# Side-chain fit at a nanobody interface with an MDMPI C-terminal domain-containing protein

An alanine-rich helix gives a binder little to hold: methyl groups form no hydrogen bonds and can be buried only by side chains that lie close against them. Such a helix, bordered by charged residues and an adjoining strand, formed the site studied here on an MDMPI C-terminal domain-containing protein from Thermomonosporaceae. All structures and binding effects described were inferred by computation, and none was observed experimentally.

Target sequence: MDDGRTPELRLAALAAHLSARRLDVGLDSRGLRVRKAQAKGHVEDTISCRVRPEDGGRLWYFTSGGEPIAPADRVTDAAVFVLGHLAGEGR

Starting nanobody (VHH): QVQLQESGGGLVQAGGSLRLSCAGSGRGFSSLDMAWFRQAPGKEREFVSSIFSIGGATVYRDSVKGRFTIARDNAANAVYLQMNSLKPEDTAVYYCAAYDGLMDIKYWGQGTQVTVSS

Computed backbone of the complex, before any changes:
Amino acid sequence: MDDGRTPELRLAALAAHLSARRLDVGLDSRGLRVRKAQAKGHVEDTISCRVRPEDGGRLWYFTSGGEPIAPADRVTDAAVFVLGHLAGEGR
Amino acid sequence: QVQLQESGGGLVQAGGSLRLSCAGSGRGFSSLDMAWFRQAPGKEREFVSSIFSIGGATVYRDSVKGRFTIARDNAANAVYLQMNSLKPEDTAVYYCAAYDGLMDIKYWGQGTQVTVSS
Repeated sequence: MDDGRTPELRLAALAAHLSARRLDVGLDSRGLRVRKAQAKGHVEDTISCRVRPEDGGRLWYFTSGGEPIAPADRVTDAAVFVLGHLAGEGR
Repeated sequence: QVQLQESGGGLVQAGGSLRLSCAGSGRGFSSLDMAWFRQAPGKEREFVSSIFSIGGATVYRDSVKGRFTIARDNAANAVYLQMNSLKPEDTAVYYCAAYDGLMDIKYWGQGTQVTVSS
């Protein structure tokens, strides 16, 4: 039925970590939307999880621009990256 | 080894409610993260909701947020999915899954059919 690794569970795990850090998160077929309120408006990104051929086909998280974030089994590292990524987007 | 068995599916009119149950057997159920997936005919299996063993954090697919509630009862070795305000697009076979902290699915149930008529 399944190989036991699903991108959706990896995105759900990241969603839980980001929500614990008080980010607004949403999960749909396009990926994991993360949003941070700013003084004027907001910054957001949509995180995807997919195989990275360059790393032996391991699952990775990616920004909407295609930038690799972290291997999907490194969910805490991914959350830290996303927080820094959103902070950089607002400056 | 953990075994999972879903129940509670059926036919319901749009706007109605169903409560799915996932009964676990075996040791270590309370230490597993649990999830619900669904698969409609001709579509890929999709994530619905999860509940983590540590901290009890819950995650929902956006299309079900506010309508579905996942809960667990470790004393009963069970996970539940309360589905309210059901829509025809919720029609699918619903699967219970258990996975560990490495986010690998270790066990799947056999599935329970939910059919929502318009």

Residues are numbered sequentially along each chain, without an antibody numbering scheme. In the starting model, the binder's F37, F47, Y99 and I105 gathered around the target's L9, while F52 and V59 covered the alanines. Binder residues 102 to 104 met the target's R10, and D62 and K65 engaged the strand. Each variant was built on, and compared with, the best design so far, termed the working design.

## CDR3 and the charged end of the helix

With D104E in CDR3, the binder was predicted to bind more avidly. The aspartate had formed a salt bridge with the target's R10, whereas the longer glutamate only grazed T6, and the binder's W108 gained packing against the target's D3. The salt bridge thus appeared dispensable, although these contacts did not clearly explain the gain. D104E was carried into the working design.

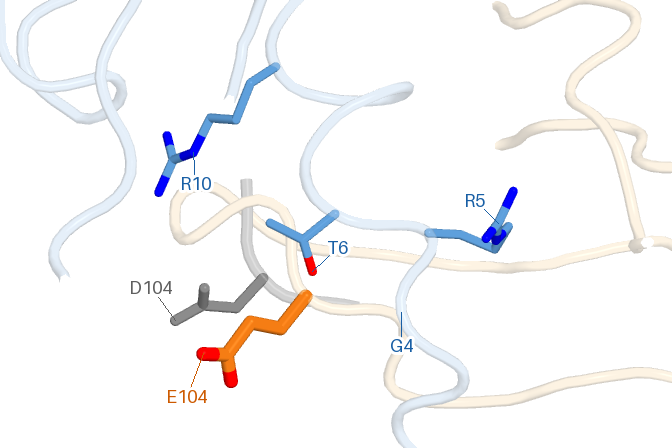
D104E near the target's T6 and R10, with the old side chain in gray, the new one in orange and target residues in blue. Dashes in these pictures mark polar contacts in a single prediction; the text follows the consensus of the predictions, so the two can differ.

## The binder face over the alanines

Predicted binding fell sharply with A35L in CDR1 together with S50Y and F52I in CDR2. A35 and S50 had lightly touched the target's L9 and A12, respectively, and F52 had rested on A13 and A16. No reliable complex could be modelled. Enlarging the small residues may have crowded the helix, but that effect could not be separated from losing the ring.

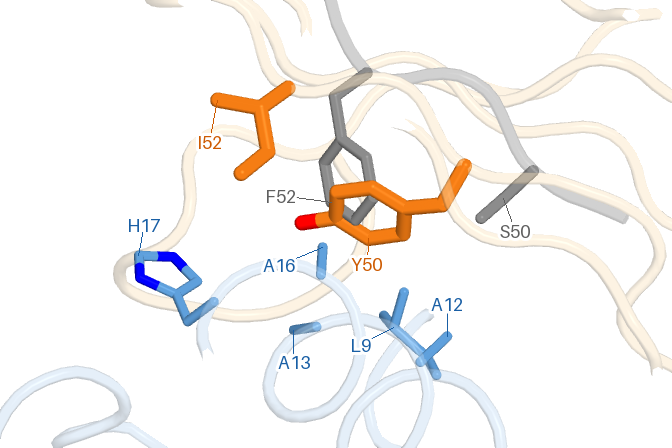
F52I and S50Y beside the target's L9, A12, A13 and A16.

Between the working design and the F52L variant, the predicted better binder was the working design, by a wide margin. Leucine preserved the hydrophobicity of the residue covering the target's A13 and A16, yet gave no dependable binding mode. Hydrophobicity alone was apparently insufficient.

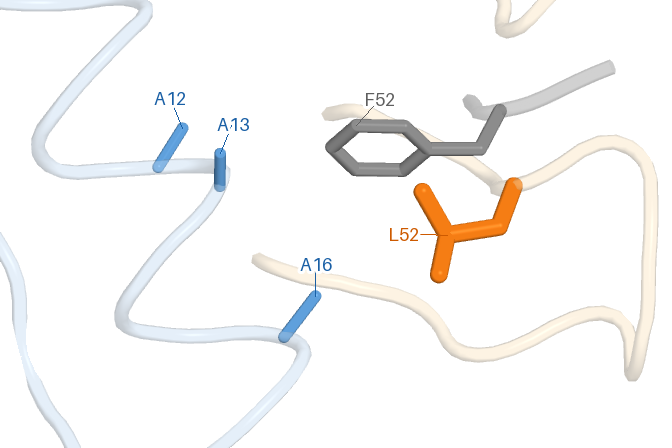
F52L with the target's A12, A13 and A16.

Once V59A was made in CDR2, the binder was expected to grip far more loosely. Valine had packed against the target's A12 and A16, and with alanine the placement of the binder became uncertain. A lone methyl group was probably too short to meet the equally short side chains opposite.

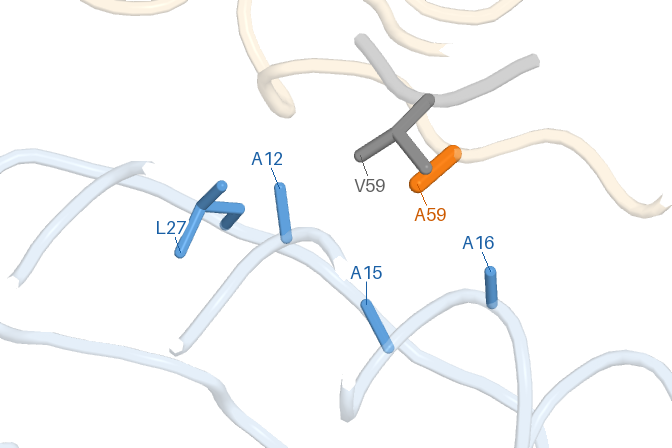
V59A facing the target's A12, A15, A16 and L27.

With F52H, the binder was predicted to bind less avidly. The smaller, more polar ring only brushed the target's A16 and H17, where phenylalanine had covered A13 and A16. The binder's F47 also lost L9 and W108 lost D3, while R45 reached R5. An imidazole seemed a poor cover for methyl groups.

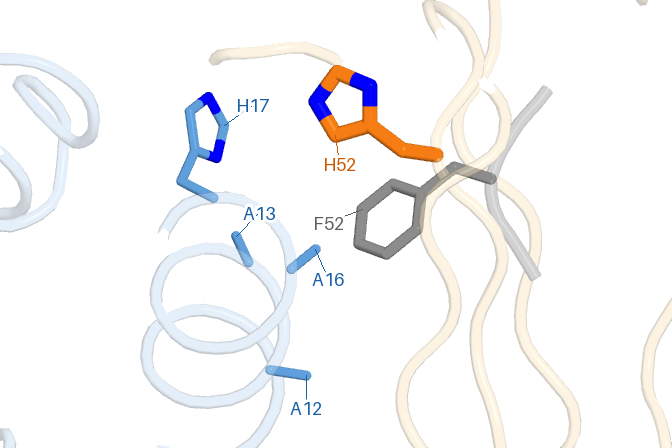
F52H near the target's A13, A16 and H17.

Computed binding dropped steeply with V59L. Valine's packing on the target's A12 and A16 gave way to a complex that could not be placed with confidence. Since both lengthening and shortening had been costly, the position probably depended on valine's compact, β-branched shape.

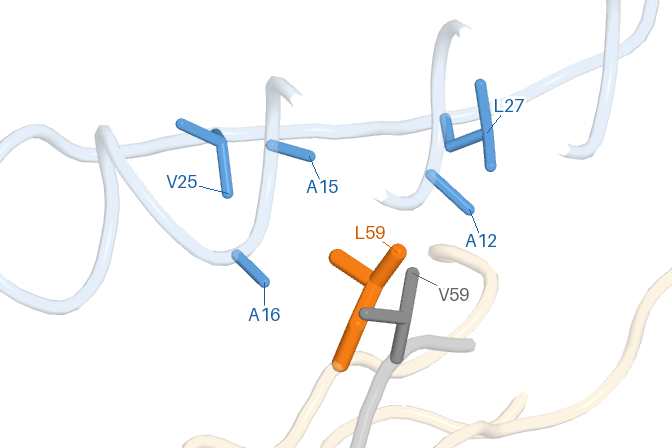
V59L among the target's A12, A15, A16 and L27.

## CDR2 and CDR3 along the helix

Set against a variant carrying F52P and the CDR3 substitutions G101D and L102V, the working design was the better predicted binder. Proline lost the hold on the target's A13 and A16, although the binder's A57 moved onto A16. G101 had grazed R10, but D101 made no lasting contact despite its complementary charge. V102 kept leucine's main-chain hydrogen bond to R10. The missing ring was a plausible, though not isolated, cause.

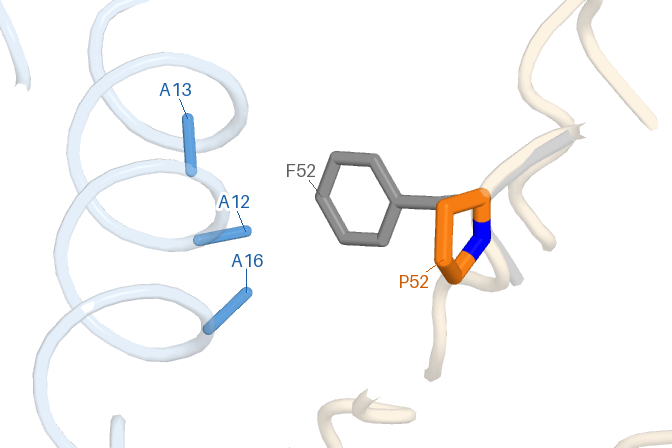
F52P opposite the target's A12, A13 and A16.

After I105L in CDR3, the modelled grip was looser. Both isomers packed on the target's L9, but the binder's F47 lost L9 and W108 lost D3, while R45 gained R5. Moving the branch point may have disturbed how neighbouring side chains shared that leucine.

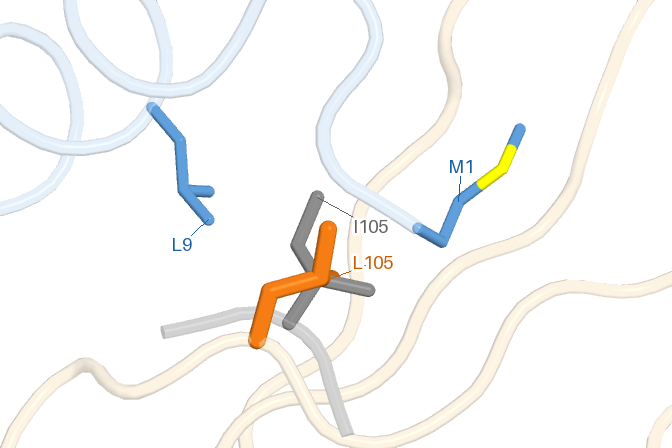
I105L beside the target's M1 and L9, with the old binder laid onto the new pose.

With V59M and the CDR3 substitutions Y99H and M103W, less avid binding was predicted. The flexible M59 packed on the target's A15 and A16 in place of A12 and A16, while H99 lost tyrosine's contact with L9. In the working design, M103 lay across L9, R10 and A13 and hydrogen-bonded through its backbone to T6; W103 directed both its packing and its backbone bond to R10 alone. The binder's F47 also left L9, and R45 met R5. Uncovering L9 may have contributed to the decline.

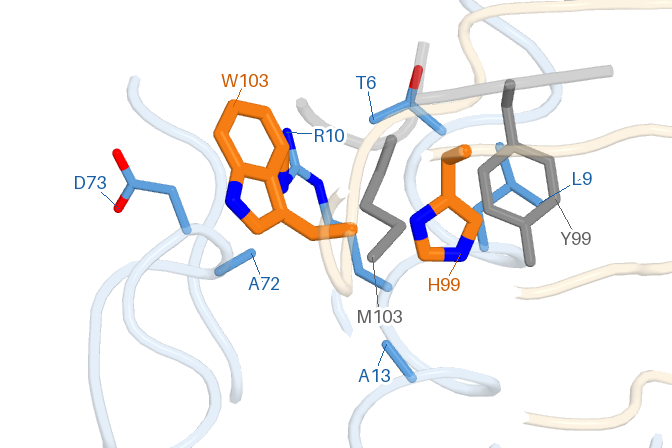
M103W and Y99H near the target's T6, L9, R10 and A13.

Predicted binding went down with F52W, Y99L and K106R. Tryptophan added the target's A12 to A13 and A16, and L99 still met L9, while R106 in CDR3 lost lysine's faint contact with M1. The binder's A57 reached A16 and E104 formed a salt bridge with R10, though W108 left D3. The contacts offered no clear explanation, and a richer set of them did not ensure a better design.

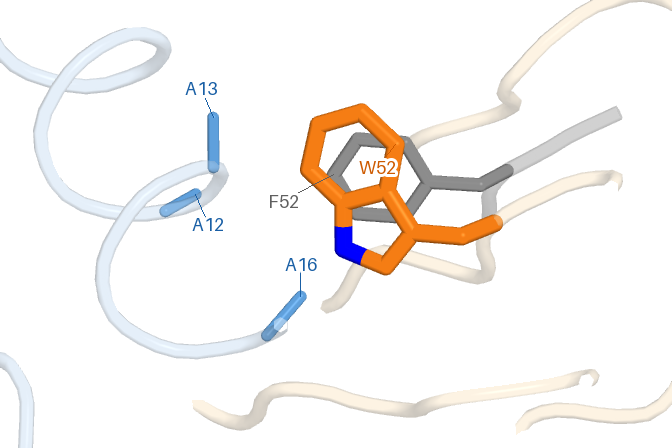
F52W over the target's A12, A13 and A16.

Of the working design and the V59D variant, the former was by far the better predicted binder. No credible complex was obtained once aspartate replaced the valine covering the target's A12 and A16. A carboxylate is costly to strip of water, and methyl groups could presumably offer nothing in return.

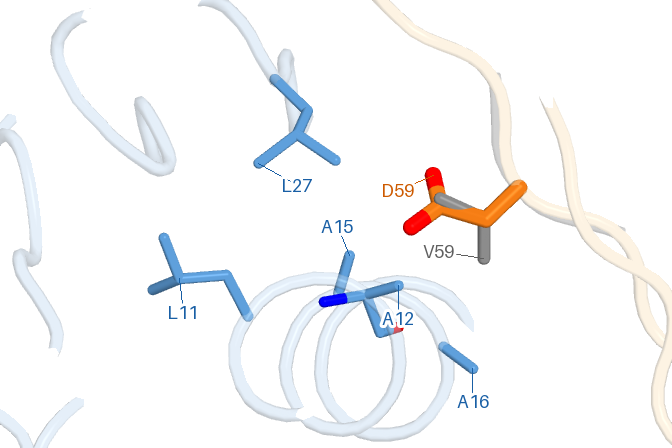
V59D near the target's A12, A15, A16 and L27, with the variant laid onto the earlier design's pose.

Once S50N, V59A and Y99L were combined, a much looser grip was expected. The original residues had touched the target's A12, A16 and L9, but the variant had no well-defined position on the helix. V59A had produced the same result alone, so little could be learned about its companions.

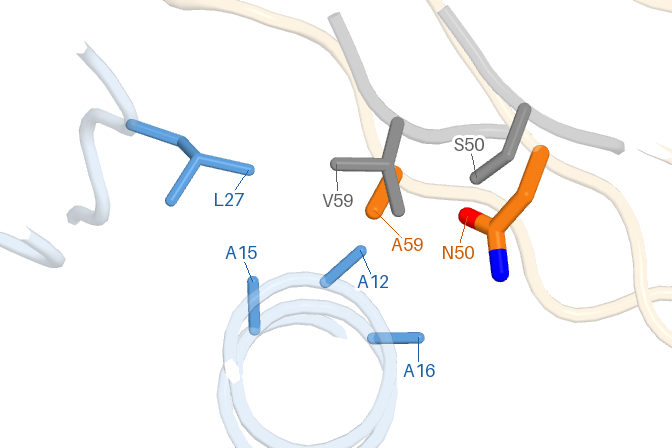
V59A and S50N beside the target's A12, A15 and A16.

With Y99I, the binder was computed to bind less avidly. Isoleucine packed on the target's L9 as tyrosine had, and no other contact changed. The broad ring may have covered L9 better or supported CDR3, but the contacts did not settle this.

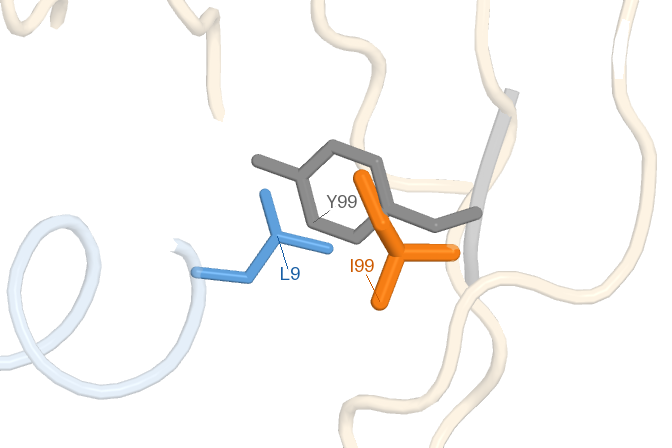
Y99I against the target's L9.

Modelled binding fell heavily with F52L, V59A and I105V. These substitutions reduced the side chains over the target's alanines and L9, and left no trustworthy complex. Both F52L and V59A had been as damaging singly, so the effect of I105V remained unknown.

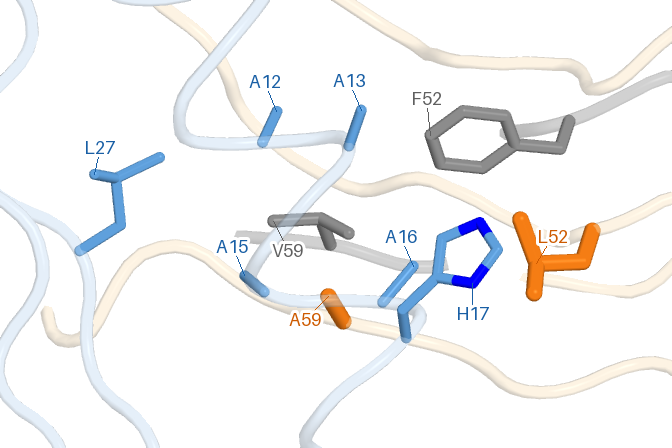
V59A and F52L facing the target's A12, A13, A15 and A16.

Between the M103L variant and the working design, prediction favored the working design. Leucine retained packing on the target's R10 and A13 but lost L9 and the main-chain hydrogen bond to T6. Methionine's longer, unbranched chain was probably better able to span these helical turns.

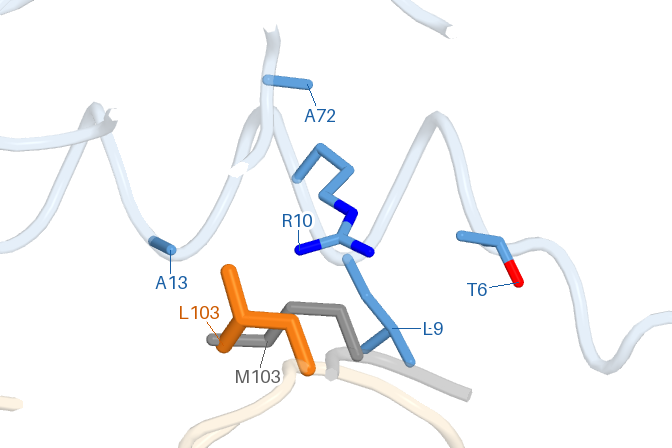
M103L among the target's T6, L9, R10 and A13.

After F52V, the binder was expected to hold the target far more weakly. With valine in place of the ring over the target's A13 and A16, no convincing arrangement emerged. As with leucine, a branched aliphatic group seemed unable to replace a flat aromatic face.

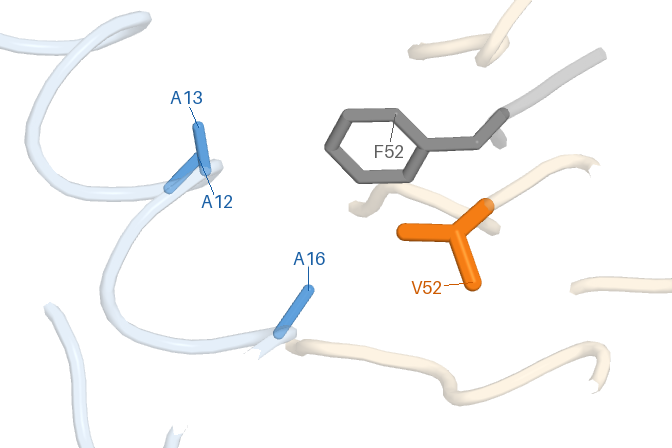
F52V opposite the target's A12, A13 and A16.

With F52G, predicted binding was less avid. Glycine made no persistent contact with the target's alanines, and the binder's W108 lost D3 as R45 gained R5. Why removing the side chain cost less than substituting valine or leucine was unclear, but the penalty evidently did not follow size alone.

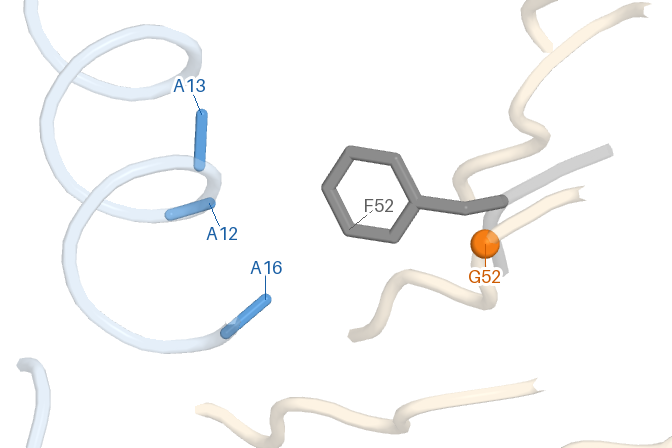
F52G with the target's A12, A13 and A16.

## CDR3 around the target's L9 and R10

Computed binding declined with Y99L, G101W and M103K. L99 stayed on the target's L9, and W101 spread over L9, R10 and A13, much as M103 had done, while K103 made no stable contact. The binder's K106 gained a hydrogen bond to T6, but F47 lost E8 and L9, and V59 lost A12. Lysine may have been repelled by R10, or tryptophan may have shifted the binder; the variant could not distinguish these causes.

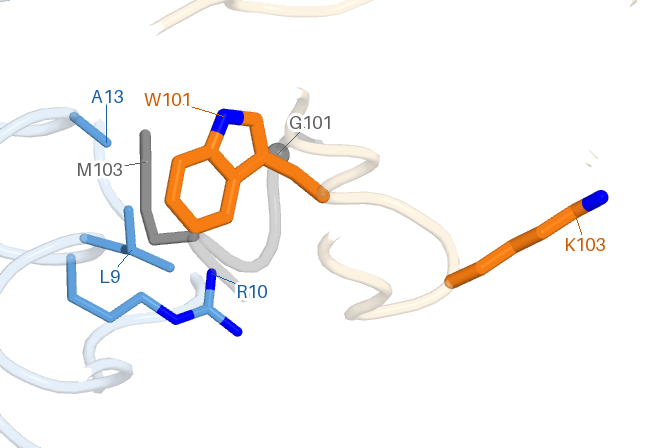
M103K and G101W near the target's L9, R10 and A13, with the old binder laid onto the new pose.

Compared with the working design, a variant carrying D33N in CDR1, L102N and I105V was by far the better predicted binder. Binder position 33 made no steady contact before or after. N102 gave up the main-chain hydrogen bond to the target's R10 and only skimmed T6 and R10, while V105 traded packing on L9 for light contact with D2 and L9.

Elsewhere, the binder's F52 extended onto A12, and K65 formed a salt bridge with the target's D24, although it also approached the like-charged R33. W108 left D3. Smaller CDR3 side chains or the neutralized aspartate may have let the binder settle more closely on the helix and strand, but no substitution could be credited individually. All three were retained.

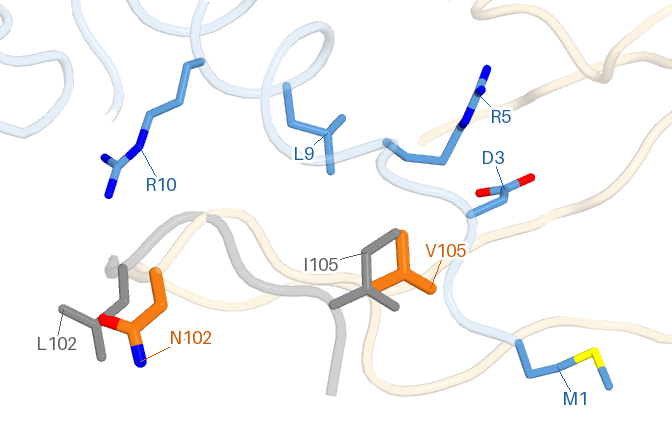
I105V and L102N near the target's D3, R5, L9 and R10.

## The interface as a whole

The best design overall carried D33N, L102N, D104E and I105V. It was predicted to bind far better than the starting nanobody, with a confidently modelled interface.

Final sequence: QVQLQESGGGLVQAGGSLRLSCAGSGRGFSSLNMAWFRQAPGKEREFVSSIFSIGGATVYRDSVKGRFTIARDNAANAVYLQMNSLKPEDTAVYYCAAYDGNMEVKYWGQGTQVTVSS

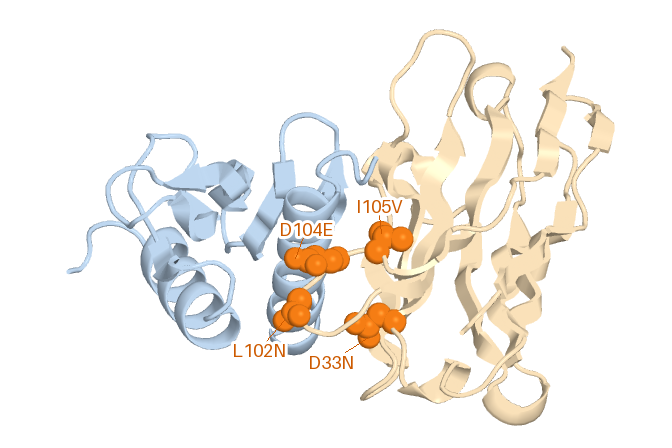
The final complex, with the target in pale blue, the binder in pale orange and side chains that differ from the start as orange spheres.

The predictions favored closely fitted hydrophobic cover for the target's helix. Its alanines were best served by phenylalanine at binder position 52 and valine at 59. Its L9 was enclosed by the aromatic F37, F47 and Y99 and by a flexible methionine at 103, which also reached T6, R10 and A13.

Framework residues completed the interface, although none was varied to test its importance. The binder's F37, R45 and W108 met the target's R5. Y60 and D62 made backbone hydrogen bonds with L27, and D62 and K65 formed salt bridges with the target's R33 and D24, respectively. Glutamate was favored over aspartate at binder position 104, without needing a salt bridge to R10, while N33, N102 and V105 were supported only as a set.

The predictions argued against replacing the ring at 52, especially with a branched aliphatic residue, and against shortening, lengthening or charging the side chain at 59. They also disfavored isoleucine at 99 and leucine at 103 or 105. At this site, a side chain's shape appeared to matter as much as its hydrophobicity.